# Fitting a minibinder to an archaeal CBS domain protein

An arginine stands on a loop of our target, a CBS domain-containing protein from Archaea. Beside it run helices that mix greasy side chains with further positive charges. A 70-residue minibinder lies across this surface.

Target sequence: MKVRHWIDEDVATSSGDISIKEAISILYKRHIGSIIIIDKDKKCKGIFTERDAIRVIADDIPLNTRLAEVMTTNLKTIDEHATFSMAKEIMRTHNIRHLPVVDEQGRLIGLLSLRKILDEVHEMHKIGR

Starting binder: SEVERAAREARRRRRIFIRLLNKAGRELKKAGVGPKDDFSNELGFIALDAVDAFDRYMDALEALEEARAQ

The two are predicted to dock like this:
């Protein structure tokens, strides 16, 4: 199957210029686990997760710090036309559970969430067998 | 026949998928995990194996449907 079958297009995005406090507020208010940081051309630059929020607090980083200074920048992405087998290999090799999907110009289209995919697979099995 | 071989492969893939899906479900329940980025590495690999098994099972069903259409 292709990755576009599994894409979640409802993805929180932000610039890197917002503060950590603003990012945490977005995570909390939207009940989401991650924010994808994009530039003005909508190219993926990083990710900030609930785990990153815990790390920031544990490391006593001031919450008025710019998000770009603490975000994960070794971001792996996948092309929208790729197979799910390719997505699986990236997730396994790099031990990641959220994989941004991009177009040919590197612009964000959506997100593959391993937990959301697994939940959908469970629901399809219960209903369709 | 081609249809019989495709049907056998689909049944094989279904058994693998169900086994891995049930394992993932039990481990998620045992861990009490909500939507978190901090799955243990082990739980993440278990989940990936289940989703991959589903993908391969769907491919086997598609191949069976194609064989039946000939």
């Amino acid at each position: 199957m292709k990755v576009r079958h599994w894409i979640d297009e409802d993805v929180a995005t932000s610039s890197g210029d917002i503060s950590i406090k603003e990012a945490i507020s977005i995570l909390y208010k939207r009940h989401i686990g991650s924010i994808i940081i994009i530039d003005k051309d909508k190219k993926c630059k990083g990710i900030f997760t609930e785990r990153d929020a815990i790390r920031v607090i544990a490391d006593d980083i001031p919450l008025n710090t710019r998000l770009a200074e603490v975000m994960t920048t070794n971001l792996k992405t996948i092309d929208e036309h790729a197979t799910f087998s390719m997505a699986k290999e990236i997730m396994r090799t790099h031990n990641i559970r959220h994989l941004p999907v991009v177009d040919e110009q590197g612009r964000l289209i959506g997100l593959l969430s391993l937990r959301k995919i697994l939940d959908e697979v469970h629901e399809m099995h219960k209903i369709g067998r | 026949s081609e249809v019989e071989r495709a049907a056998r492969e689909a049944r094989r893939r279904r058994r693998i998928f169900i086994r891995l899906l049930n394992k993932a479900g039990r481990e998620l329940k045992k861990a009490g995990v909500g939507p978190k980025d901090d799955f243990s590495n082990e739980l993440g690999f278990i989940a990936l194996d289940a989703v991959d098994a589903f993908d391969r099972y769907m491919d086997a069903l598609e191949a069976l449907e194609e064989a039946r259409a000939q």

Every structure and outcome here is computed, not measured.

That arginine is target Arg97, and the binder's loop lies against it. The binder's first helix meets the target from Arg115 to His125, while its second crosses target Lys88, Arg92, Leu114 and Val121. Each trial is compared with the working design, the best so far. Swapped residues belong to the binder, and the partners they touch belong to the target. Swaps come in pairs, so their separate effects remain inferences.

## Trial 1: p.Asn41Asp and p.Phe45Asn

Can you tell whether these swaps damage the interface?

Prediction: No, binding likely benefits, and both carry forward.

On the second helix, Asp41 keeps asparagine's hydrogen bond to target Asn95 and adds salt bridges to Arg51 and Arg97, a natural match for an acid. Asn45 only grazes Arg92, where phenylalanine rested.

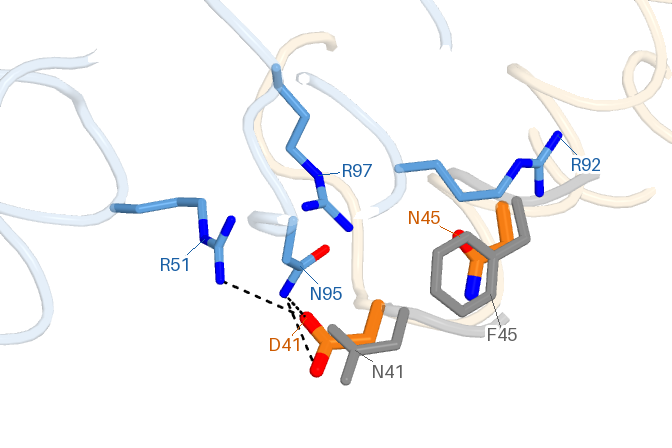
Swaps p.Asn41Asp and p.Phe45Asn near target Arg51, Arg92, Asn95 and Arg97, with old side chains gray, new ones orange and target residues blue. Here and below, any dashes link polar atoms that lie close in one sampled model; the text counts only contacts that most of the models share.

## Trial 2: p.Phe39Tyr and p.Phe54Tyr

Does this variant bind less well than the working design?

Prediction: Yes, far less well.

In the loop, Tyr39 holds target Arg97 and Arg115 but loses Leu114. On the second helix, Tyr54 keeps Trp6, Val121 and Met124 but loses Met1. Binder Asp41 also drops its bond to Asn95. The added hydroxyls may sit poorly among greasy neighbors.

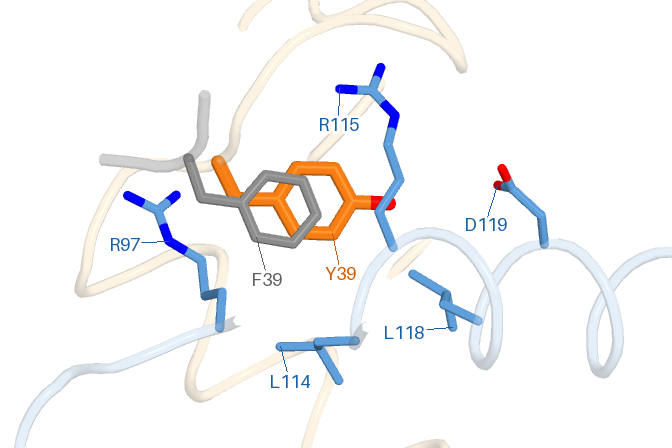
Swap p.Phe39Tyr near target Arg97, Leu114 and Arg115.

## Trial 3: p.Leu48Phe and p.Phe54Leu

Is this pair an upgrade?

Prediction: No, a large downgrade.

Midway along the second helix, Phe48 adds target Phe84 and Ile117 to leucine's partners, while Leu54 gives up Trp6 and Val121. Binder Phe17 and Ile18 come away from target His125, suggesting that the pair shifts how the binder sits.

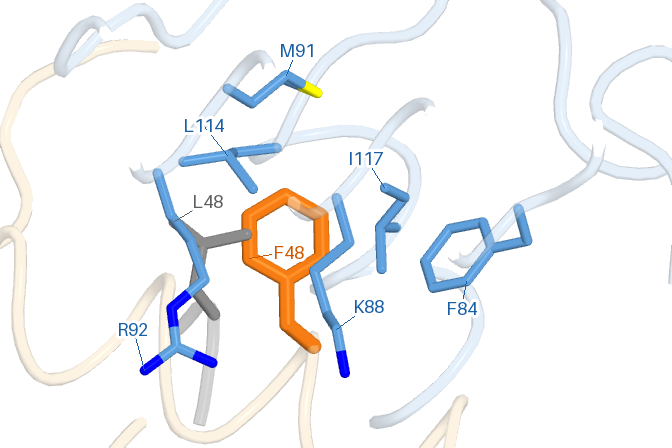
Swap p.Leu48Phe among target Phe84, Lys88, Met91, Arg92, Leu114 and Ile117.

## Trial 4: p.Ile18Phe and p.Asp55Gly

Would you say these swaps harm the interface?

Prediction: Yes, binding likely suffers.

On the first helix, Phe18 meets target His125 just as isoleucine does. Gly55 gives up aspartate's contact with Phe84 and its salt bridge to Lys88, and only brushes Met1. Glycine may also loosen the second helix.

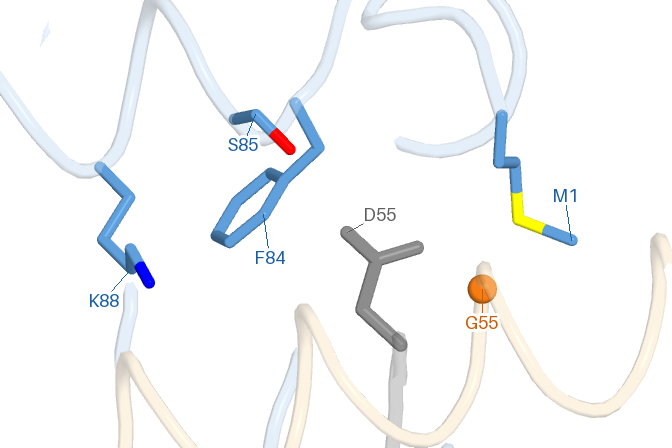
Swap p.Asp55Gly near target Met1, Phe84 and Lys88.

## Trial 5: p.Asp38Ile and p.Phe54Tyr

Is this variant a weaker binder than the working design?

Prediction: Yes, weaker.

In the loop, Asp38 only skims target Glu50 and Arg51, whereas Ile38 settles against target Glu50 and Ile54. Binder Tyr54 keeps all of phenylalanine's partners. The contacts leave the decline unexplained.

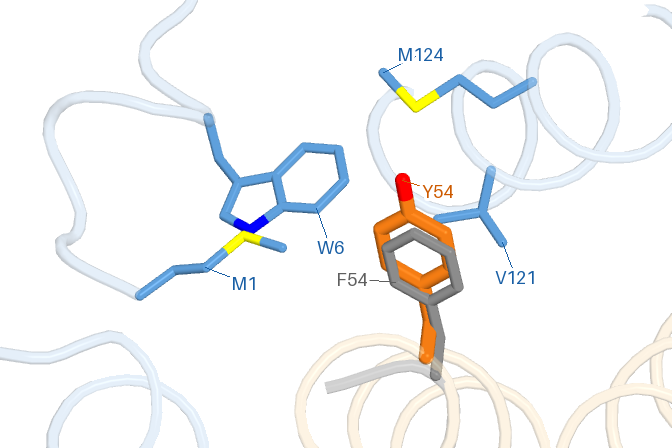
Swap p.Phe54Tyr near target Met1, Trp6, Val121 and Met124.

## Trial 6: p.Phe39Asp and p.Ser40Asn

Do these swaps make an upgrade?

Prediction: No, a steep downgrade.

The variant cannot be placed reliably, so its contacts are unknown. In the working design, both loop residues hydrogen-bond to target Arg97 through backbone, and Phe39 lies against Arg97, Leu114 and Arg115. An acid probably cannot replace that broad ring, even between arginines.

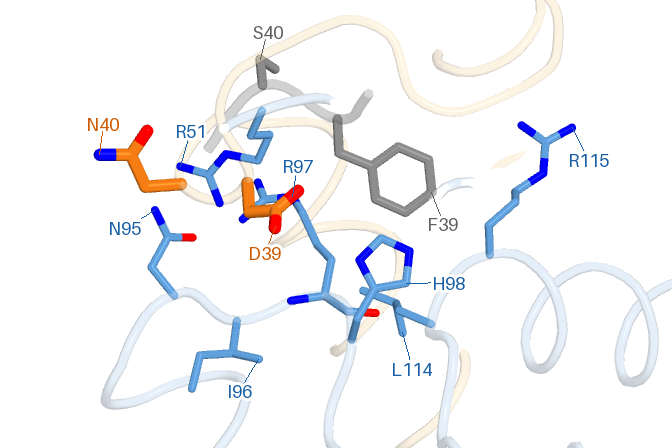
Swaps p.Phe39Asp and p.Ser40Asn laid onto the earlier design's pose, near target Arg97, Leu114 and Arg115.

## Trial 7: p.Leu48Ala and p.Asp49Glu

Can you tell whether this pair damages the interface?

Prediction: Yes, binding likely suffers badly.

Leu48 fits among target Lys88, Met91, Arg92 and Leu114; alanine reaches only Lys88, probably leaving a gap. Glu49 keeps aspartate's charge yet loses the salt bridge to Arg92. Binder Ser40 and Asp55 lose their links to Arg97 and Lys88, respectively.

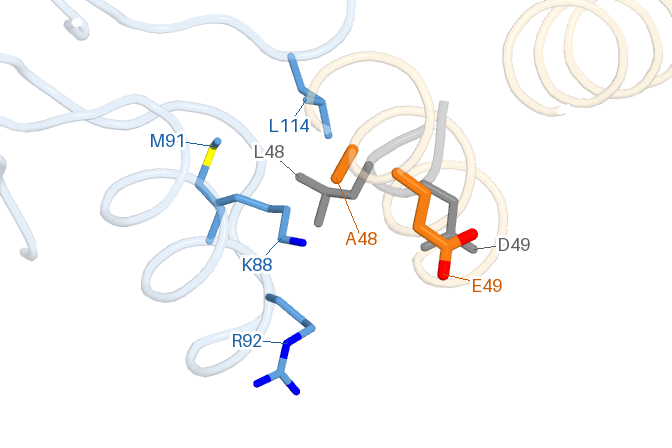
Swaps p.Leu48Ala and p.Asp49Glu near target Lys88, Met91, Arg92 and Leu114.

## Trial 8: p.Pro35His and p.Gly44Asp

Does this variant bind less well than the working design?

Prediction: Yes, much less well.

In the loop, His35 loses proline's faint touch on target Glu50. On the second helix, Asp44 presses against Leu114 and forms a salt bridge to Arg97, but binder Asp41 loses its bridges to Arg51 and Arg97. Glycine may leave room that the interface needs.

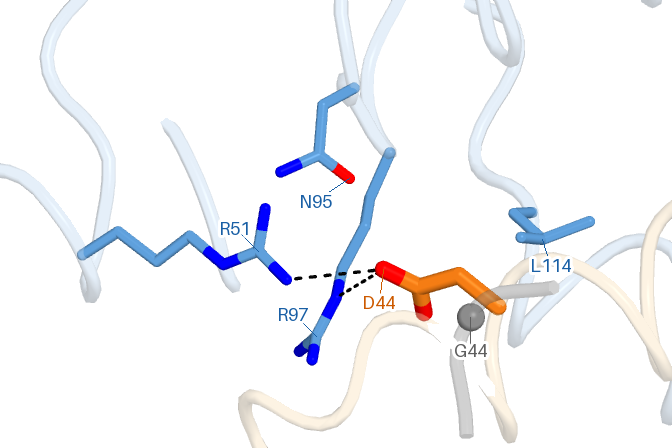
Swap p.Gly44Asp near target Arg51, Asn95, Arg97 and Leu114.

## Trial 9: p.Asn22Glu and p.Gly25Met

Is this pair an upgrade?

Prediction: Yes, an upgrade, and both swaps join the working design.

Neither original residue on the first helix holds lasting contact with the target, and nor does Glu22. Met25, however, reaches Leu118 and His122. Its flexible, greasy chain plausibly fills empty space, though either swap could also steady the helix.

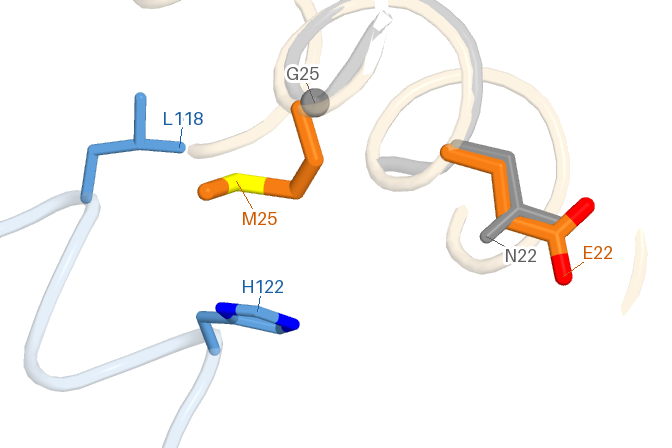
Swaps p.Gly25Met and p.Asn22Glu, with target Leu118 and His122.

## Trial 10: p.Lys36Pro and p.Val51Leu

Would you expect these swaps to hurt the interface?

Prediction: No, binding likely improves, and both are kept.

On the second helix, Leu51 retains valine's partners, target Phe84, Ile117 and Leu118, and extends to Val121, perhaps filling this hydrophobic patch better. Pro36 trades lysine's contact with His31 for light touches on Glu50 and Arg115, and may stiffen the loop. Binder Pro35 settles against Glu50, and binder Asp52 gains a salt bridge to Arg92.

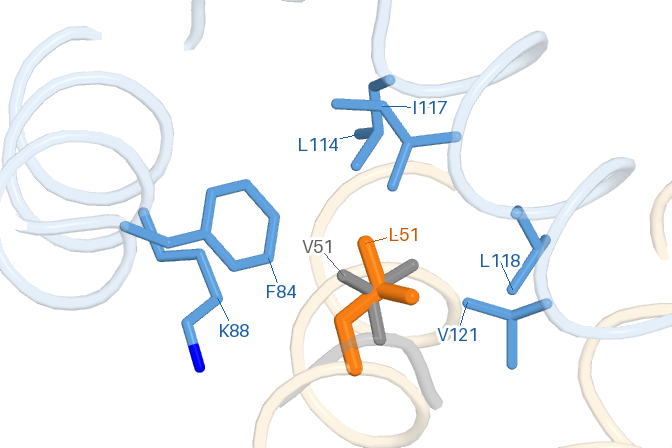
Swap p.Val51Leu near target Phe84, Ile117, Leu118 and Val121.

## Trial 11: p.Pro36Lys and p.Phe54His

Does this variant bind more weakly than the working design?

Prediction: No, about as well, so the working design stands.

Lys36 regains target His31. His54 loses Trp6 but keeps Val121 and hydrogen-bonds to His125. A flat ring with a polar partner may be a fair substitute for phenylalanine, although new backbone bonds around the binder's loop could also compensate.

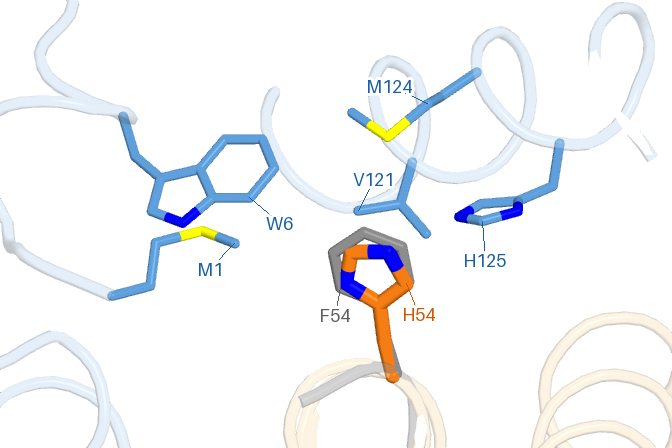
Swap p.Phe54His near target Trp6, Val121 and His125.

## Trial 12: p.Pro35Lys and p.Phe54Ile

Are these swaps an upgrade?

Prediction: No, a major downgrade.

Lys35 loses proline's contact with target Glu50, despite its complementary charge. Ile54 keeps Val121 but not Trp6, and binder Phe17 leaves His125. A branched chain may cover this surface less well than a ring.

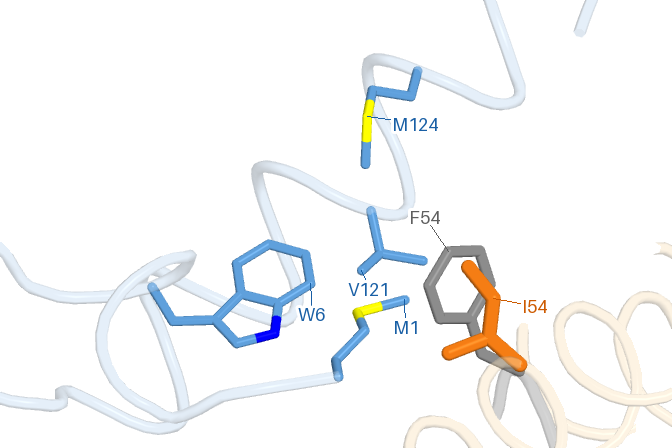
Swap p.Phe54Ile near target Trp6 and Val121.

## Trial 13: p.Ala47Glu and p.Asp49Tyr

Can you tell whether this pair harms the interface?

Prediction: Yes, binding likely suffers greatly.

On the second helix, Ala47 touches target Leu114. Glu47 adds Leu118 and a salt bridge to Arg97, but binder Phe39 loses Leu114 and Arg115, perhaps through crowding. Tyr49 forfeits aspartate's bridge to Arg92 and finds no replacement.

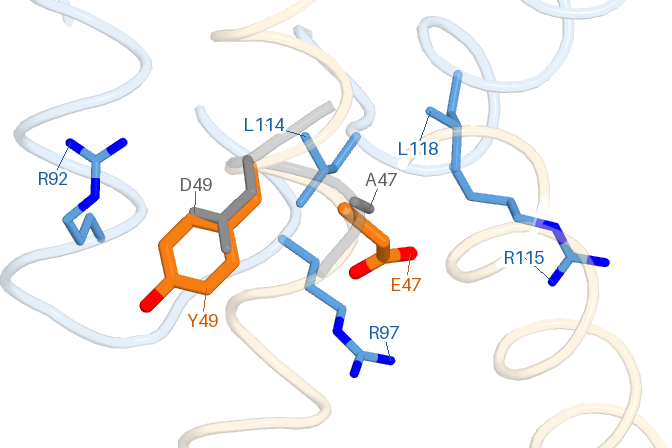
Swaps p.Ala47Glu and p.Asp49Tyr near target Arg92, Arg97, Leu114 and Leu118.

## Trial 14: p.Asp38Arg and p.Phe39Tyr

Does this variant bind less well than the working design?

Prediction: Yes, less well.

Asp38 here forms a salt bridge with target Arg51, which Arg38 scarcely reaches; like charges may repel. Tyr39 loses phenylalanine's hold on Arg97, Leu114 and Arg115. Binder Pro35 and Asp37 also lose their partners, suggesting a displaced loop.

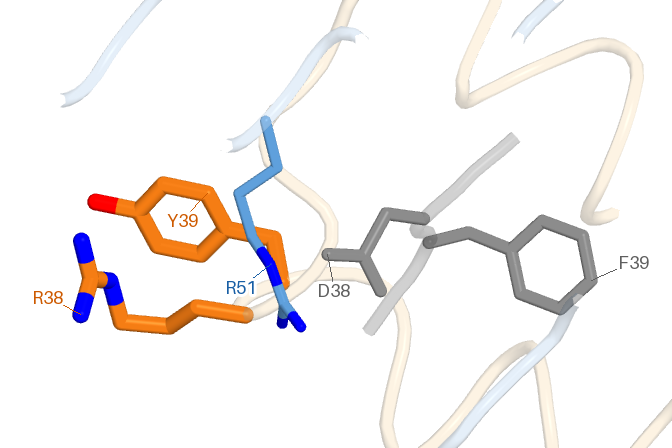
Swaps p.Phe39Tyr and p.Asp38Arg near target Arg51, with the old binder laid onto the new pose.

## Trial 15: p.Arg14Glu and p.Asp41Ala

Is this pair an upgrade?

Prediction: No, more of a sidegrade, and it is not adopted.

On the first helix, Glu14 loses arginine's glancing contacts with target His125 and Arg129. Ala41 only brushes Asn95 and Arg97. In this working design, Asp41 rests on Asn95 and bonds to Arg97 through backbone, without its earlier salt bridges, so its charge may be dispensable.

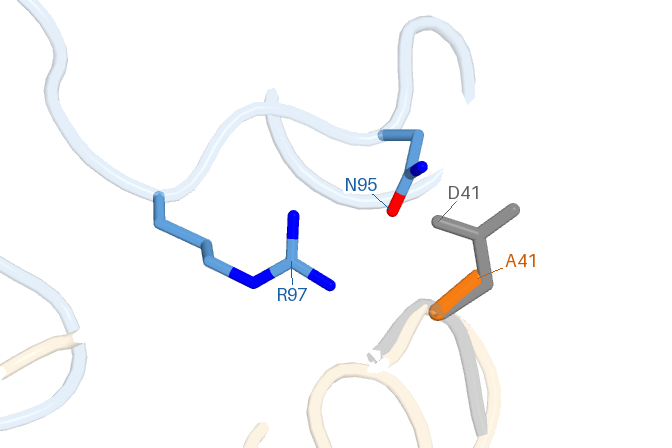
Swap p.Asp41Ala near target Asn95 and Arg97.

## Trial 16: p.Pro36Glu and p.Phe54Val

Would you say these swaps damage the interface?

Prediction: Yes, binding likely suffers.

Glu36 exchanges proline's light contacts for target His31 and a salt bridge to Lys116, while binder Pro35 and Asp37 leave Glu50 and His98. Val54 keeps Val121 but loses Trp6, again suggesting that a branched chain is a poor substitute for the ring.

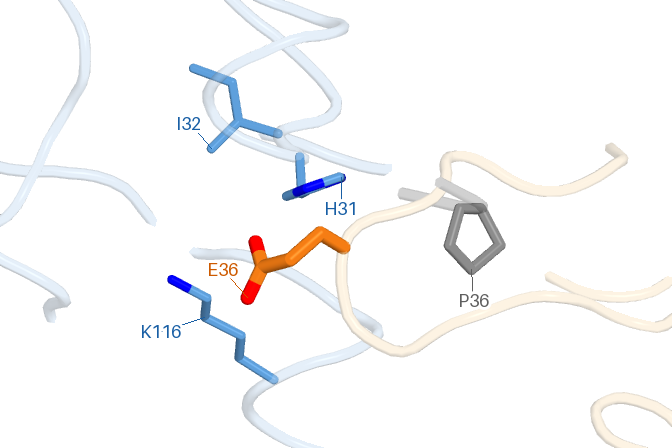
Swap p.Pro36Glu near target His31 and Lys116, with the old binder laid onto the new pose.

## The resulting design

The best design comes from trial 10 and carries p.Asn22Glu, p.Gly25Met, p.Lys36Pro, p.Asn41Asp, p.Phe45Asn and p.Val51Leu. It is predicted to bind far better than the start, with a confidently modelled interface.

Final binder: SEVERAAREARRRRRIFIRLLEKAMRELKKAGVGPPDDFSDELGNIALDALDAFDRYMDALEALEEARAQ

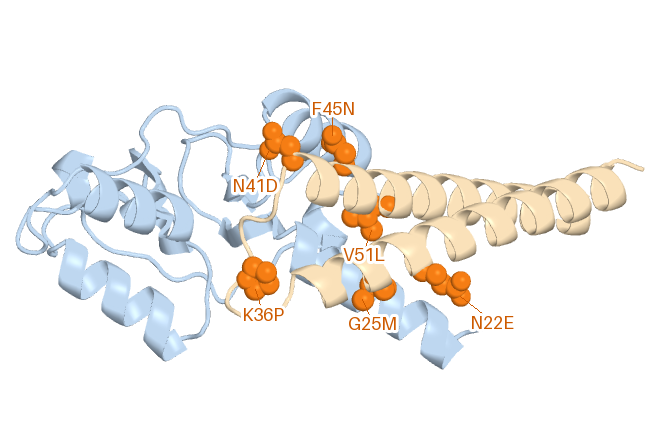
The final complex, with the target pale blue, the binder pale orange and side chains that differ from the start as orange spheres.

## What this target wants

The predictions favor a hydrophobic center. Binder Leu48 fits beside target Met91 and Leu114, Leu51 covers Phe84, Ile117, Leu118 and Val121, and Met25 reaches Leu118 and His122. Binder Phe17, Ile18 and Leu21 gather around target His125.

They also favor phenylalanine at binder position 39, against target Arg97, Leu114 and Arg115, and at position 54, against Trp6 and Val121, where histidine appears tolerable. Around this center, aspartates at binder positions 38, 49, 52 and 55 pair with target Arg51, Arg92 and Lys88.

Within the limits of paired swaps, the predictions argue against tyrosine at binder positions 39 and 54, aliphatic chains at 54, markedly resizing Leu48 and replacing Pro35. They also favor keeping binder positions 44 and 47 small: acids there reach target Arg97, but both variants are predicted to bind far worse.